# Side-chain replacements in a minibinder against an Enterococcus post-transcriptional regulator

The site on this Enterococcus post-transcriptional regulator posed a mixed chemical problem. Tryptophan and tyrosine rings, largely nonpolar but able to form hydrogen bonds, lay beside flexible, positively charged side chains. A 68-residue helical minibinder had to accommodate both. Structures and outcomes alike were computed rather than measured, so the binding effects, however plausible, remain predictions.

Target sequence: MKWWEKWYYGKPLNEKLQEFHQQGYEQITKRELWEYCQWLWPKKKVTKKAEKRRLLRIVAVYDFFDYQQIQIRTHQEELSELEDFSDLF

Starting binder: PSKSEIKSIIQKIVDLYDQLSDDDAKETQAEADKLLKQAKDEESYYNALKKIARIFERKIEERKKANQ

Backbone model:
């Protein structure tokens, strides 16, 4: 993470991570949450840094886990194209 | 400079950065990065941070005048 990203997003990122930990999800890492943001911002078509920061502050843990399940399933689909898993979708 | 002064100027820079448009922030990043890379001790680091703050302040003022 660049020095300005560390300064600009670091505090709200840490605050959100602590929120998730207090909800009982201490296994979630800062790296995982940051990677989620980098996926989420383009998907929501958010390009302005202030809007990115605002969106980060309202992220819910359920949305984070939905993302992780999508990434696991997508990865499995890429591996299974040679095995024909079409009946599972 | 004290640890408190360094933290304060960093927070000021973050607040100023938030006021910059994305384009203005991008335009200033190279000079700001250059200033930080030139710093060799805590005093020169603090002076670099002060210069970065002034760069951001000037860019914000320029934008205000352009939007009249």
């Amino acid at each position: 993470m660049k020095w300005w990203e560390k300064w600009y997003y670091g505090k709200p990122l840490n605050e959100k991570l602590q929120e998730f930990h207090q909800q009982g999800y201490e296994q979630i890492t800062k790296r995982e949450l940051w990677e989620y943001c980098q996926w989420l911002w383009p998907k929501k078509k958010v390009t302005k840094k202030a809007e990115k920061r605002r969106l980060l502050r309202i992220v819910a843990v359920y949305d984070f886990f939905d993302y992780q399940q999508i990434q696991i399933r997508t990865h499995q689909e890429e591996l299974s194209e040679l095995e024909d898993f079409s009946d599972l979708f | 400079p004290s640890k408190s002064e360094i933290k304060s100027i960093i927070q000021k820079i973050v607040d100023l950065y938030d006021q910059l448009s994305d384009d203005d922030a991008k335009e200033t990043q190279a000079e700001a990065d250059k200033l930080l890379k030139q710093a060799k001790d805590e005093e020169s680091y603090y002076n670099a941070l002060k210069k970065i703050a002034r760069i951001f302040e000037r860019k914000i003022e320029e934008r205000k005048k352009a939007n009249q």

In the starting complex, binder Ile10, Ile13, Val14 and Leu49 lay against target Trp7. Binder Gln29 met target Trp4, while binder Ala32, Asp33 and Leu36 met target Trp3. Binder residues 17, 18, 20 and 22 engaged the region of target Tyr8, Lys48 and Lys49.

In each round, a script made replacements in the best design so far, called the parent. Residues below belong to the binder unless marked as the target's.

## Round 1: Val14Ala, Leu20Val, Ala25Glu

The variant with Val14Ala, Leu20Val and Ala25Glu was inferior to the parent by the score. In helix 1, the smaller Ala14 still reached target Trp7 but lost target Tyr8. Val20 kept the loop's backbone hydrogen bond to target Lys49, and both Glu25 and Asp22 gained salt bridges to that lysine. However, the backbone-mediated hydrogen bonds from Tyr17 and Asp22 to it disappeared, suggesting that added charge pairing did not offset the losses.

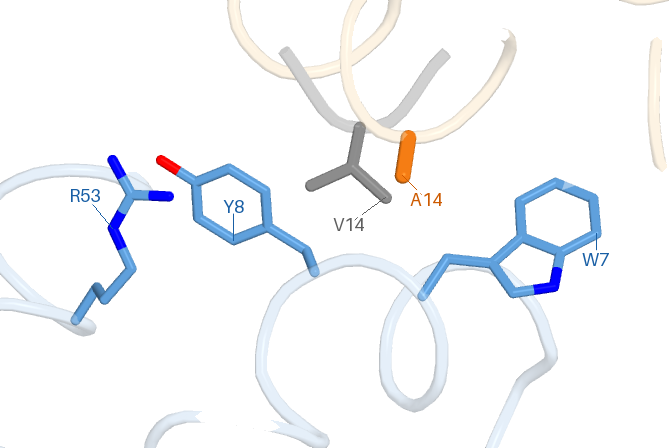
Val14Ala is shown with target Trp7, Tyr8 and Arg53, with the old side chain gray, the new one orange and target residues blue. Each close-up shows one of several predicted models, with close polar atoms joined by dashes; the discussion ignores those that don't recur across predictions.

## Round 2: Leu20Ala, Ala25Val, Leu49Ala

Leu20Ala, Ala25Val and Leu49Ala made binding less likely, by the model. Ala20 lost the backbone hydrogen bond to target Lys49, which Val25 only grazed, and Asp22 lost its contact with target Lys48 and its bond to the target Lys49 backbone. In helix 3, Ala49 largely withdrew from target Trp7, although Leu36 now touched that ring and Tyr45 hydrogen-bonded to it. Asp18 gained a salt bridge to target Arg53. The disturbance around the loop may have outweighed these gains.

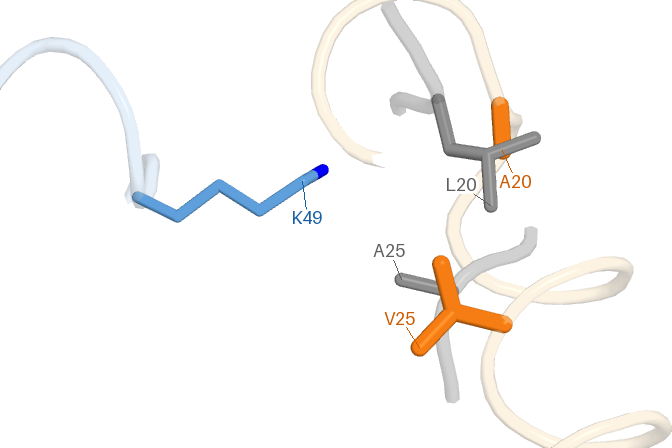
Leu20Ala and Ala25Val are shown with target Lys49.

## Round 3: Tyr17Met, Gln29Ile, Ala32Gly

Together, Tyr17Met, Gln29Ile and Ala32Gly were superior by the score, and the variant became the parent. Flexible Met17 retained the tyrosine's contacts with target Tyr8 and Lys49 and also reached target Trp4. In helix 2, Ile29 spanned target Trp3 and Trp4, where glutamine had met only Trp4. Gly32 scarcely touched target Trp3, and Asp33 lost its hydrogen bond there.

Salt bridges also formed from Asp18 to target Arg53 and from Asp22 to target Lys49. Broader nonpolar coverage and charge pairing plausibly helped, but no replacement could be credited individually.

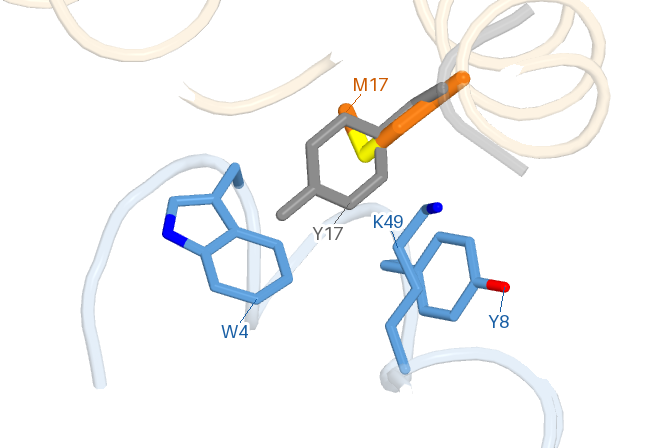
Tyr17Met is shown with target Trp4, Tyr8 and Lys49.

## Round 4: Asp18Tyr, Leu20Asp, Ile29Phe

With Asp18Tyr, Leu20Asp and Ile29Phe, the design was far less likely to bind, by the model. No reliable binding arrangement emerged, so the new contacts were unknown. Tyrosine removed the carboxylate that had bonded to target Tyr8 and Arg53, aspartate put a charge in the loop, and phenylalanine added bulk where isoleucine had met target Trp3 and Trp4. Any of these could have contributed.

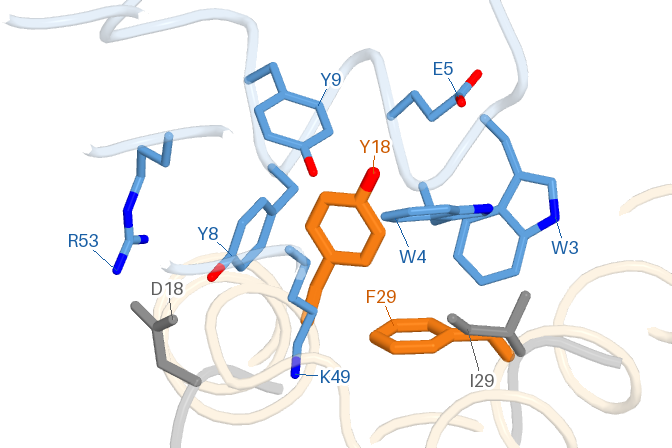
Asp18Tyr and Ile29Phe, laid onto the parent's pose, are shown with target Trp3, Trp4, Tyr8 and Arg53.

## Round 5: Asp18Glu, Asp22Ser

The pair Asp18Glu and Asp22Ser was far inferior by the score, and the complex could not be modelled with confidence. Glutamate preserved the charge near target Arg53 but added a methylene group, while serine could not supply the salt bridge to target Lys49. Altered reach, lost charge or both may have been responsible.

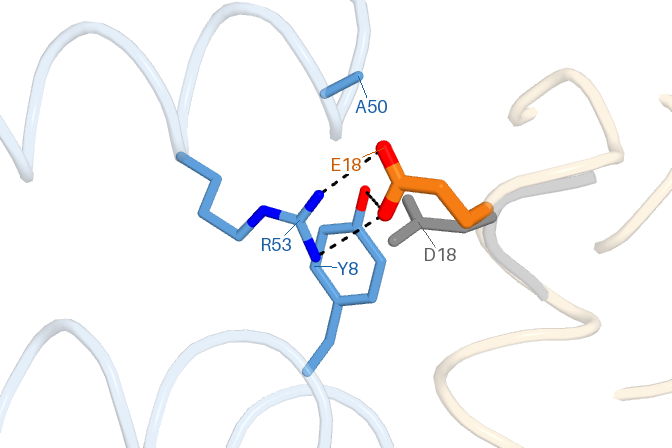
Asp18Glu is shown with target Tyr8, Ala50 and Arg53.

## Round 6: Val14Gly, Asp22Ser, Leu36Phe

Val14Gly, Asp22Ser and Leu36Phe left the design much less likely to bind, by the model, and its placement was uncertain. Glycine removed the side chain that had rested on target Trp7 and Tyr8 and could have loosened helix 1. Serine again removed the acid facing target Lys49, and phenylalanine enlarged a residue next to target Trp3. Their effects could not be separated.

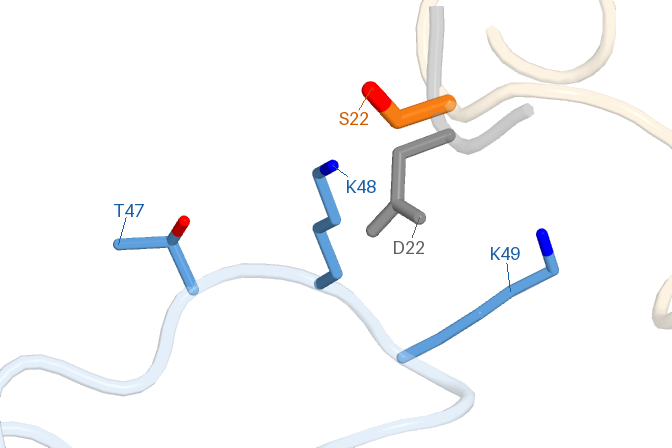
Asp22Ser, laid onto the parent's pose, is shown with target Thr47, Lys48 and Lys49.

## Round 7: Asp18Lys, Gly32Ser

By the score, the Asp18Lys and Gly32Ser variant was far inferior to the parent. It had no dependable docked structure. Lysine put a positive charge where aspartate had paired with target Arg53, a likelier cause than the small serine at a position that had only brushed target Trp3.

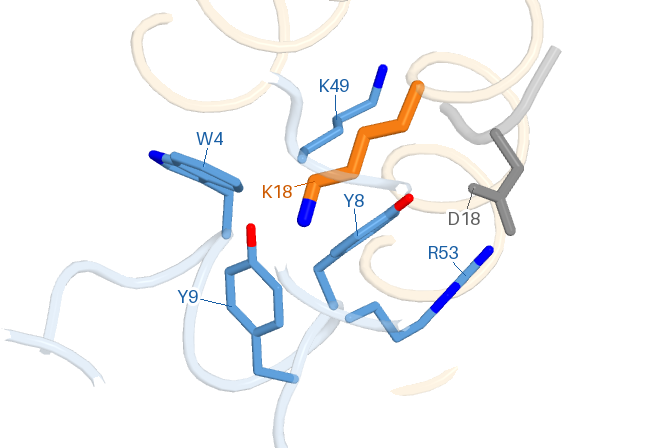
Asp18Lys, laid onto the parent's pose, is shown with target Tyr8, Lys49 and Arg53.

## Round 8: Asp18Lys, Asp22Asn, Leu49Tyr

Binding became far less likely, by the model, with Asp18Lys, Asp22Asn and Leu49Tyr. The binder's position was again unresolved. Asparagine resembles aspartate in shape but is neutral, so both acids that had paired with target Arg53 and Lys49 were gone. The larger tyrosine may also have crowded target Trp7.

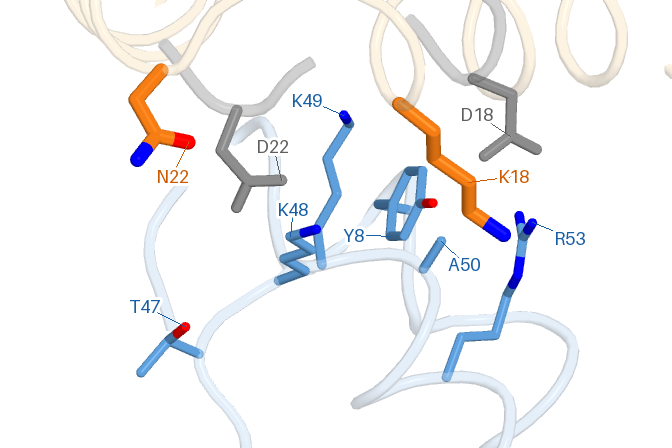
Asp22Asn and Asp18Lys, laid onto the parent's pose, are shown with target Tyr8, Lys48, Lys49 and Arg53.

## Round 9: Ile10Glu, Asp18Glu, Asp33Ser

Ile10Glu, Asp18Glu and Asp33Ser gave a design far inferior by the score, without a trustworthy interface. Glu10 introduced charge where isoleucine had lain on target Trp7, whereas Ser33 replaced a residue with little target contact in the parent. As in round 5, an acid at position 18 was not sufficient, although the accompanying changes obscured whether its length mattered.

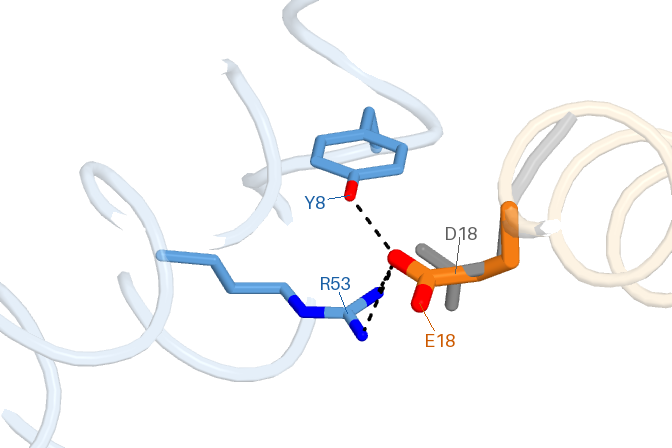
Asp18Glu is shown with target Tyr8 and Arg53.

## Round 10: Ile10Glu, Asp22Ile, Leu36Tyr

The design carrying Ile10Glu, Asp22Ile and Leu36Tyr was much less likely to bind, by the model. Glu10 all but lost target Trp7. Ile22 met target Trp4 instead of target Lys48 and Lys49, and Met17 also lost target Lys49. Tyr36 reached target Trp7 as well as Trp3, and Met17 and Asp33 gained contacts with target Trp3. This extra contact with the rings apparently could not cover the losses.

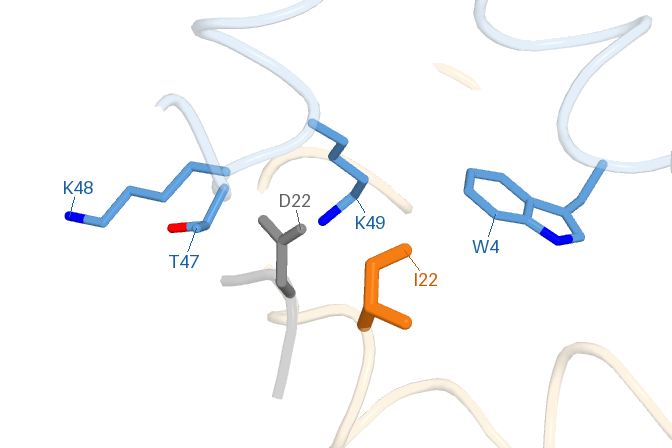
Asp22Ile is shown with target Trp4, Thr47, Lys48 and Lys49.

## Round 11: Ile10Leu, Asp22Leu

Ile10Leu with Asp22Leu was inferior by the score. Leu10 preserved the nonpolar contact with target Trp7. Leu22 lay against target Trp4, giving up the aspartate's packing, hydrogen bond and salt bridge at the target lysines. Position 22 was therefore the more probable source of the decline.

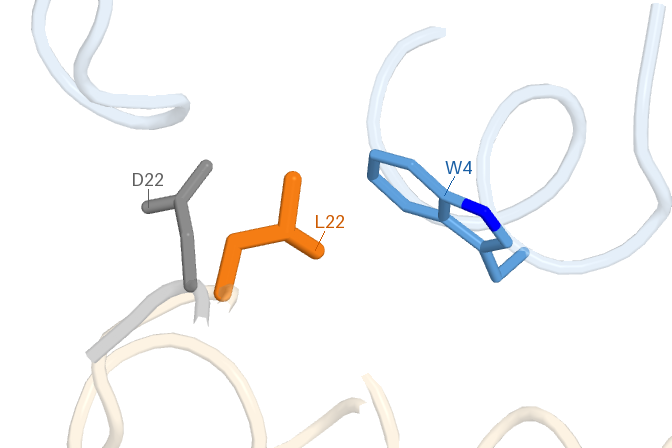
Asp22Leu is shown with target Trp4, with the old binder laid onto the new pose.

## Round 12: Met17Ile, Gly32Asp

Met17Ile and Gly32Asp left the design about level by the score, and the parent was retained. Branched Ile17 kept its packing against target Tyr8 and Lys49 but lost target Trp4 and the backbone hydrogen bond. Asp32 gained contact with target Trp3, and Asp33 hydrogen-bonded to it again. Losses and gains may have balanced.

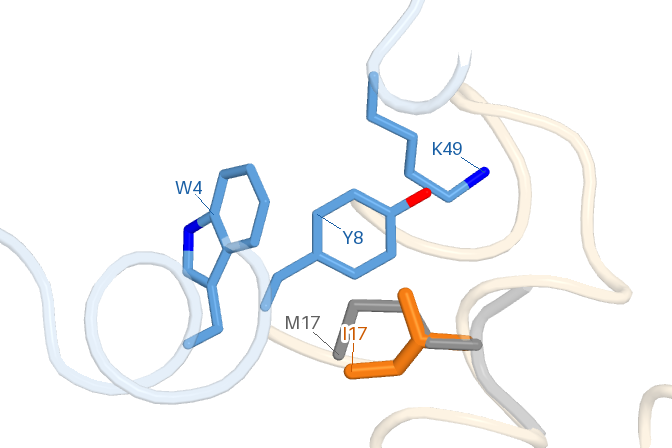
Met17Ile is shown with target Trp4, Tyr8 and Lys49.

## Round 13: Lys3Glu, Ala39Val, Ile55Leu

The combination of Lys3Glu, Ala39Val and Ile55Leu was more likely to bind, by the model, and was carried forward. These positions, in helix 1, a loop and helix 3 respectively, made no persistent target contact before or after. The only interface change was that Met17 stopped packing against target Lys49, so the contacts did not explain the gain. A more negative net charge or altered internal packing might have contributed.

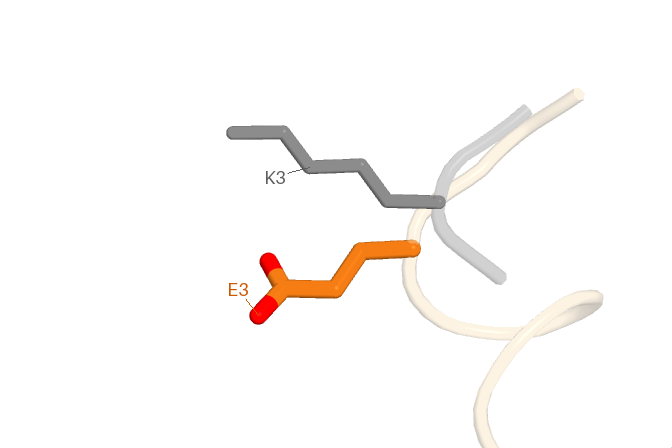
Lys3Glu is shown, with no target residue near enough to be drawn.

## Round 14: Leu49Lys, Ile52Phe

Leu49Lys and Ile52Phe, both in helix 3, proved inferior to the new parent by the score. Lys49 of the binder still lay against target Trp7, and Phe52 extended the isoleucine's contact with that ring to target Trp3. Val14, however, lost target Trp7. Added charge or bulk beside the indole may have been unfavorable, but the contacts gave no clear cause.

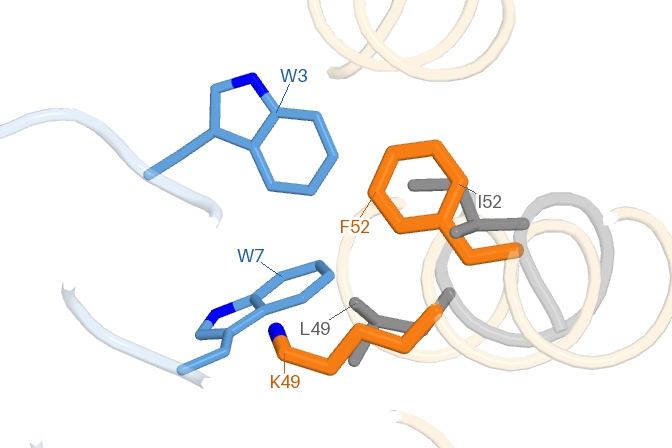
Ile52Phe and Leu49Lys are shown with target Trp3 and Trp7.

## Round 15: Asp22Trp, Leu36Phe

By the model, Asp22Trp and Leu36Phe made binding far less likely. Like isoleucine and leucine before it, Trp22 traded the target lysines for target Trp4. Phe36 added target Trp7 to its contact with target Trp3, and Met17 regained target Lys49. Once more, extra nonpolar contact seemed a poor substitute for the aspartate's polar bonds.

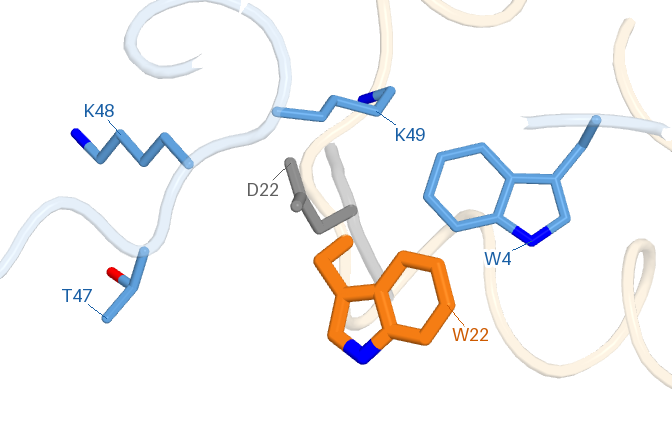
Asp22Trp is shown with target Trp4, Thr47, Lys48 and Lys49.

## Round 16: Leu49Ala, Lys51Ser

The variant with Leu49Ala and Lys51Ser was superior by the score and became the parent. Ala49 remained against target Trp7, while Ser51, like the lysine, had no lasting target contact. Tyr45 gained a hydrogen bond to target Trp7 and Met17 recovered target Lys49, although Val14 lost target Trp7.

The Tyr45 bond had also accompanied Leu49Ala in round 2, suggesting that alanine made room for it. That earlier decline may thus have arisen from the other replacements. Here, a contribution from Lys51Ser could not be excluded.

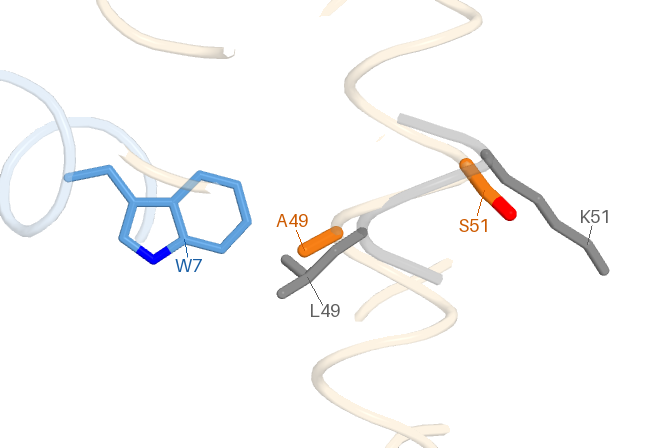
Leu49Ala and Lys51Ser are shown with target Trp7.

## Round 17: Leu20Ala, Ile29Gln

Leu20Ala and Ile29Gln rendered the design less likely to bind, by the model. Gln29 still touched target Trp3 and Trp4, though with a more polar side chain. Ala20 lost its backbone hydrogen bond to target Lys49, and Asp22 lost its packing against both target lysines and its bond to the target backbone. The resemblance to round 2 suggested that Leu20 helped position this segment.

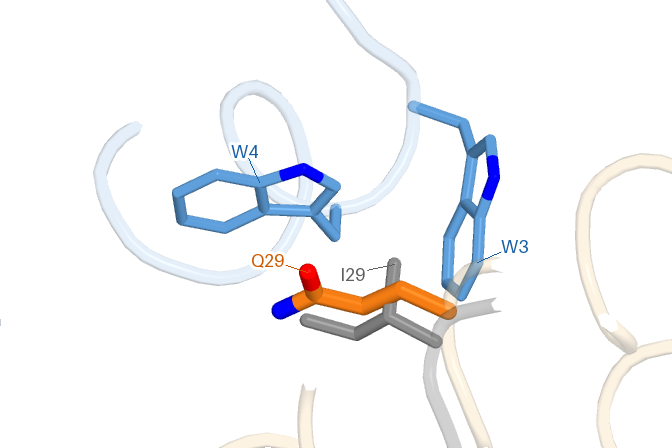
Ile29Gln is shown with target Trp3 and Trp4.

## Round 18: Met17Leu, Leu20Glu

By the score, Met17Leu with Leu20Glu was inferior to the parent. Leu17 retained target Tyr8 and Lys49 but no longer reached target Trp4. Both new residues kept their backbone hydrogen bonds to target Lys49, yet Asp22 lost contact with target Lys48. Shorter reach at position 17 or a shifted loop could have accounted for the decline.

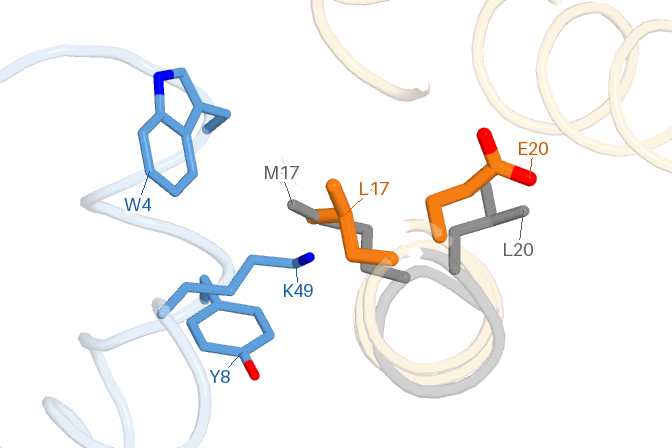
Met17Leu and Leu20Glu are shown with target Trp4, Tyr8 and Lys49.

## Final design

The best design overall came from round 16 and combined Lys3Glu, Tyr17Met, Gln29Ile, Ala32Gly, Ala39Val, Leu49Ala, Lys51Ser and Ile55Leu. It was far superior to the starting design by the score, and its interface was predicted with confidence.

Final binder: PSESEIKSIIQKIVDLMDQLSDDDAKETIAEGDKLLKQVKDEESYYNAAKSIARLFERKIEERKKANQ

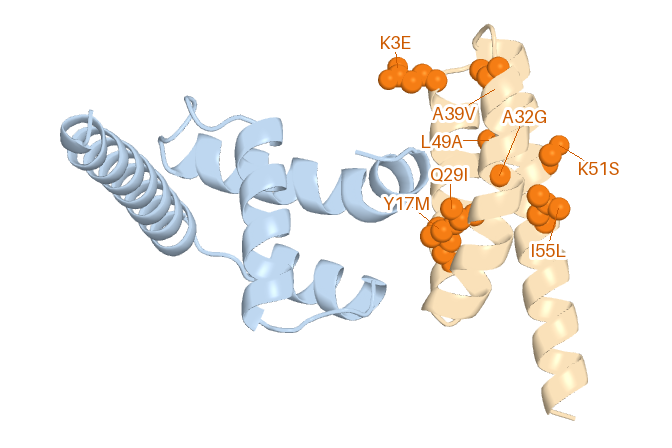
The whole final complex is shown with the target pale blue, the binder pale orange and side chains that differ from the start as orange spheres.

## What the predictions favored

The predictions favored mostly aliphatic side chains around the target's rings: Ile10, Ile13 and Ile52 on target Trp7, Val14 on target Tyr8, Leu36 on target Trp3, and Ile29 across target Trp3 and Trp4. Flexible Met17 spanned target Trp4, Tyr8 and Lys49. A small residue at binder position 49 accompanied the Tyr45 hydrogen bond to target Trp7, and Asp33 supplied another to target Trp3.

On the basic side, they favored Asp18 facing target Tyr8 and Arg53, Asp22 facing target Lys48 and Lys49, and Leu20 in the loop between them. Every variant that replaced one of these three was inferior by the score, although none was replaced alone.

With the same caveat, the predictions argued against removing either aspartate, shrinking or charging Leu20, placing charge at binder positions 10 or 49, and introducing aromatic bulk at positions 29, 36, 49 or 52. Additional contact with the tryptophans did not compensate, in the model, for losing the polar bonds to target Lys49.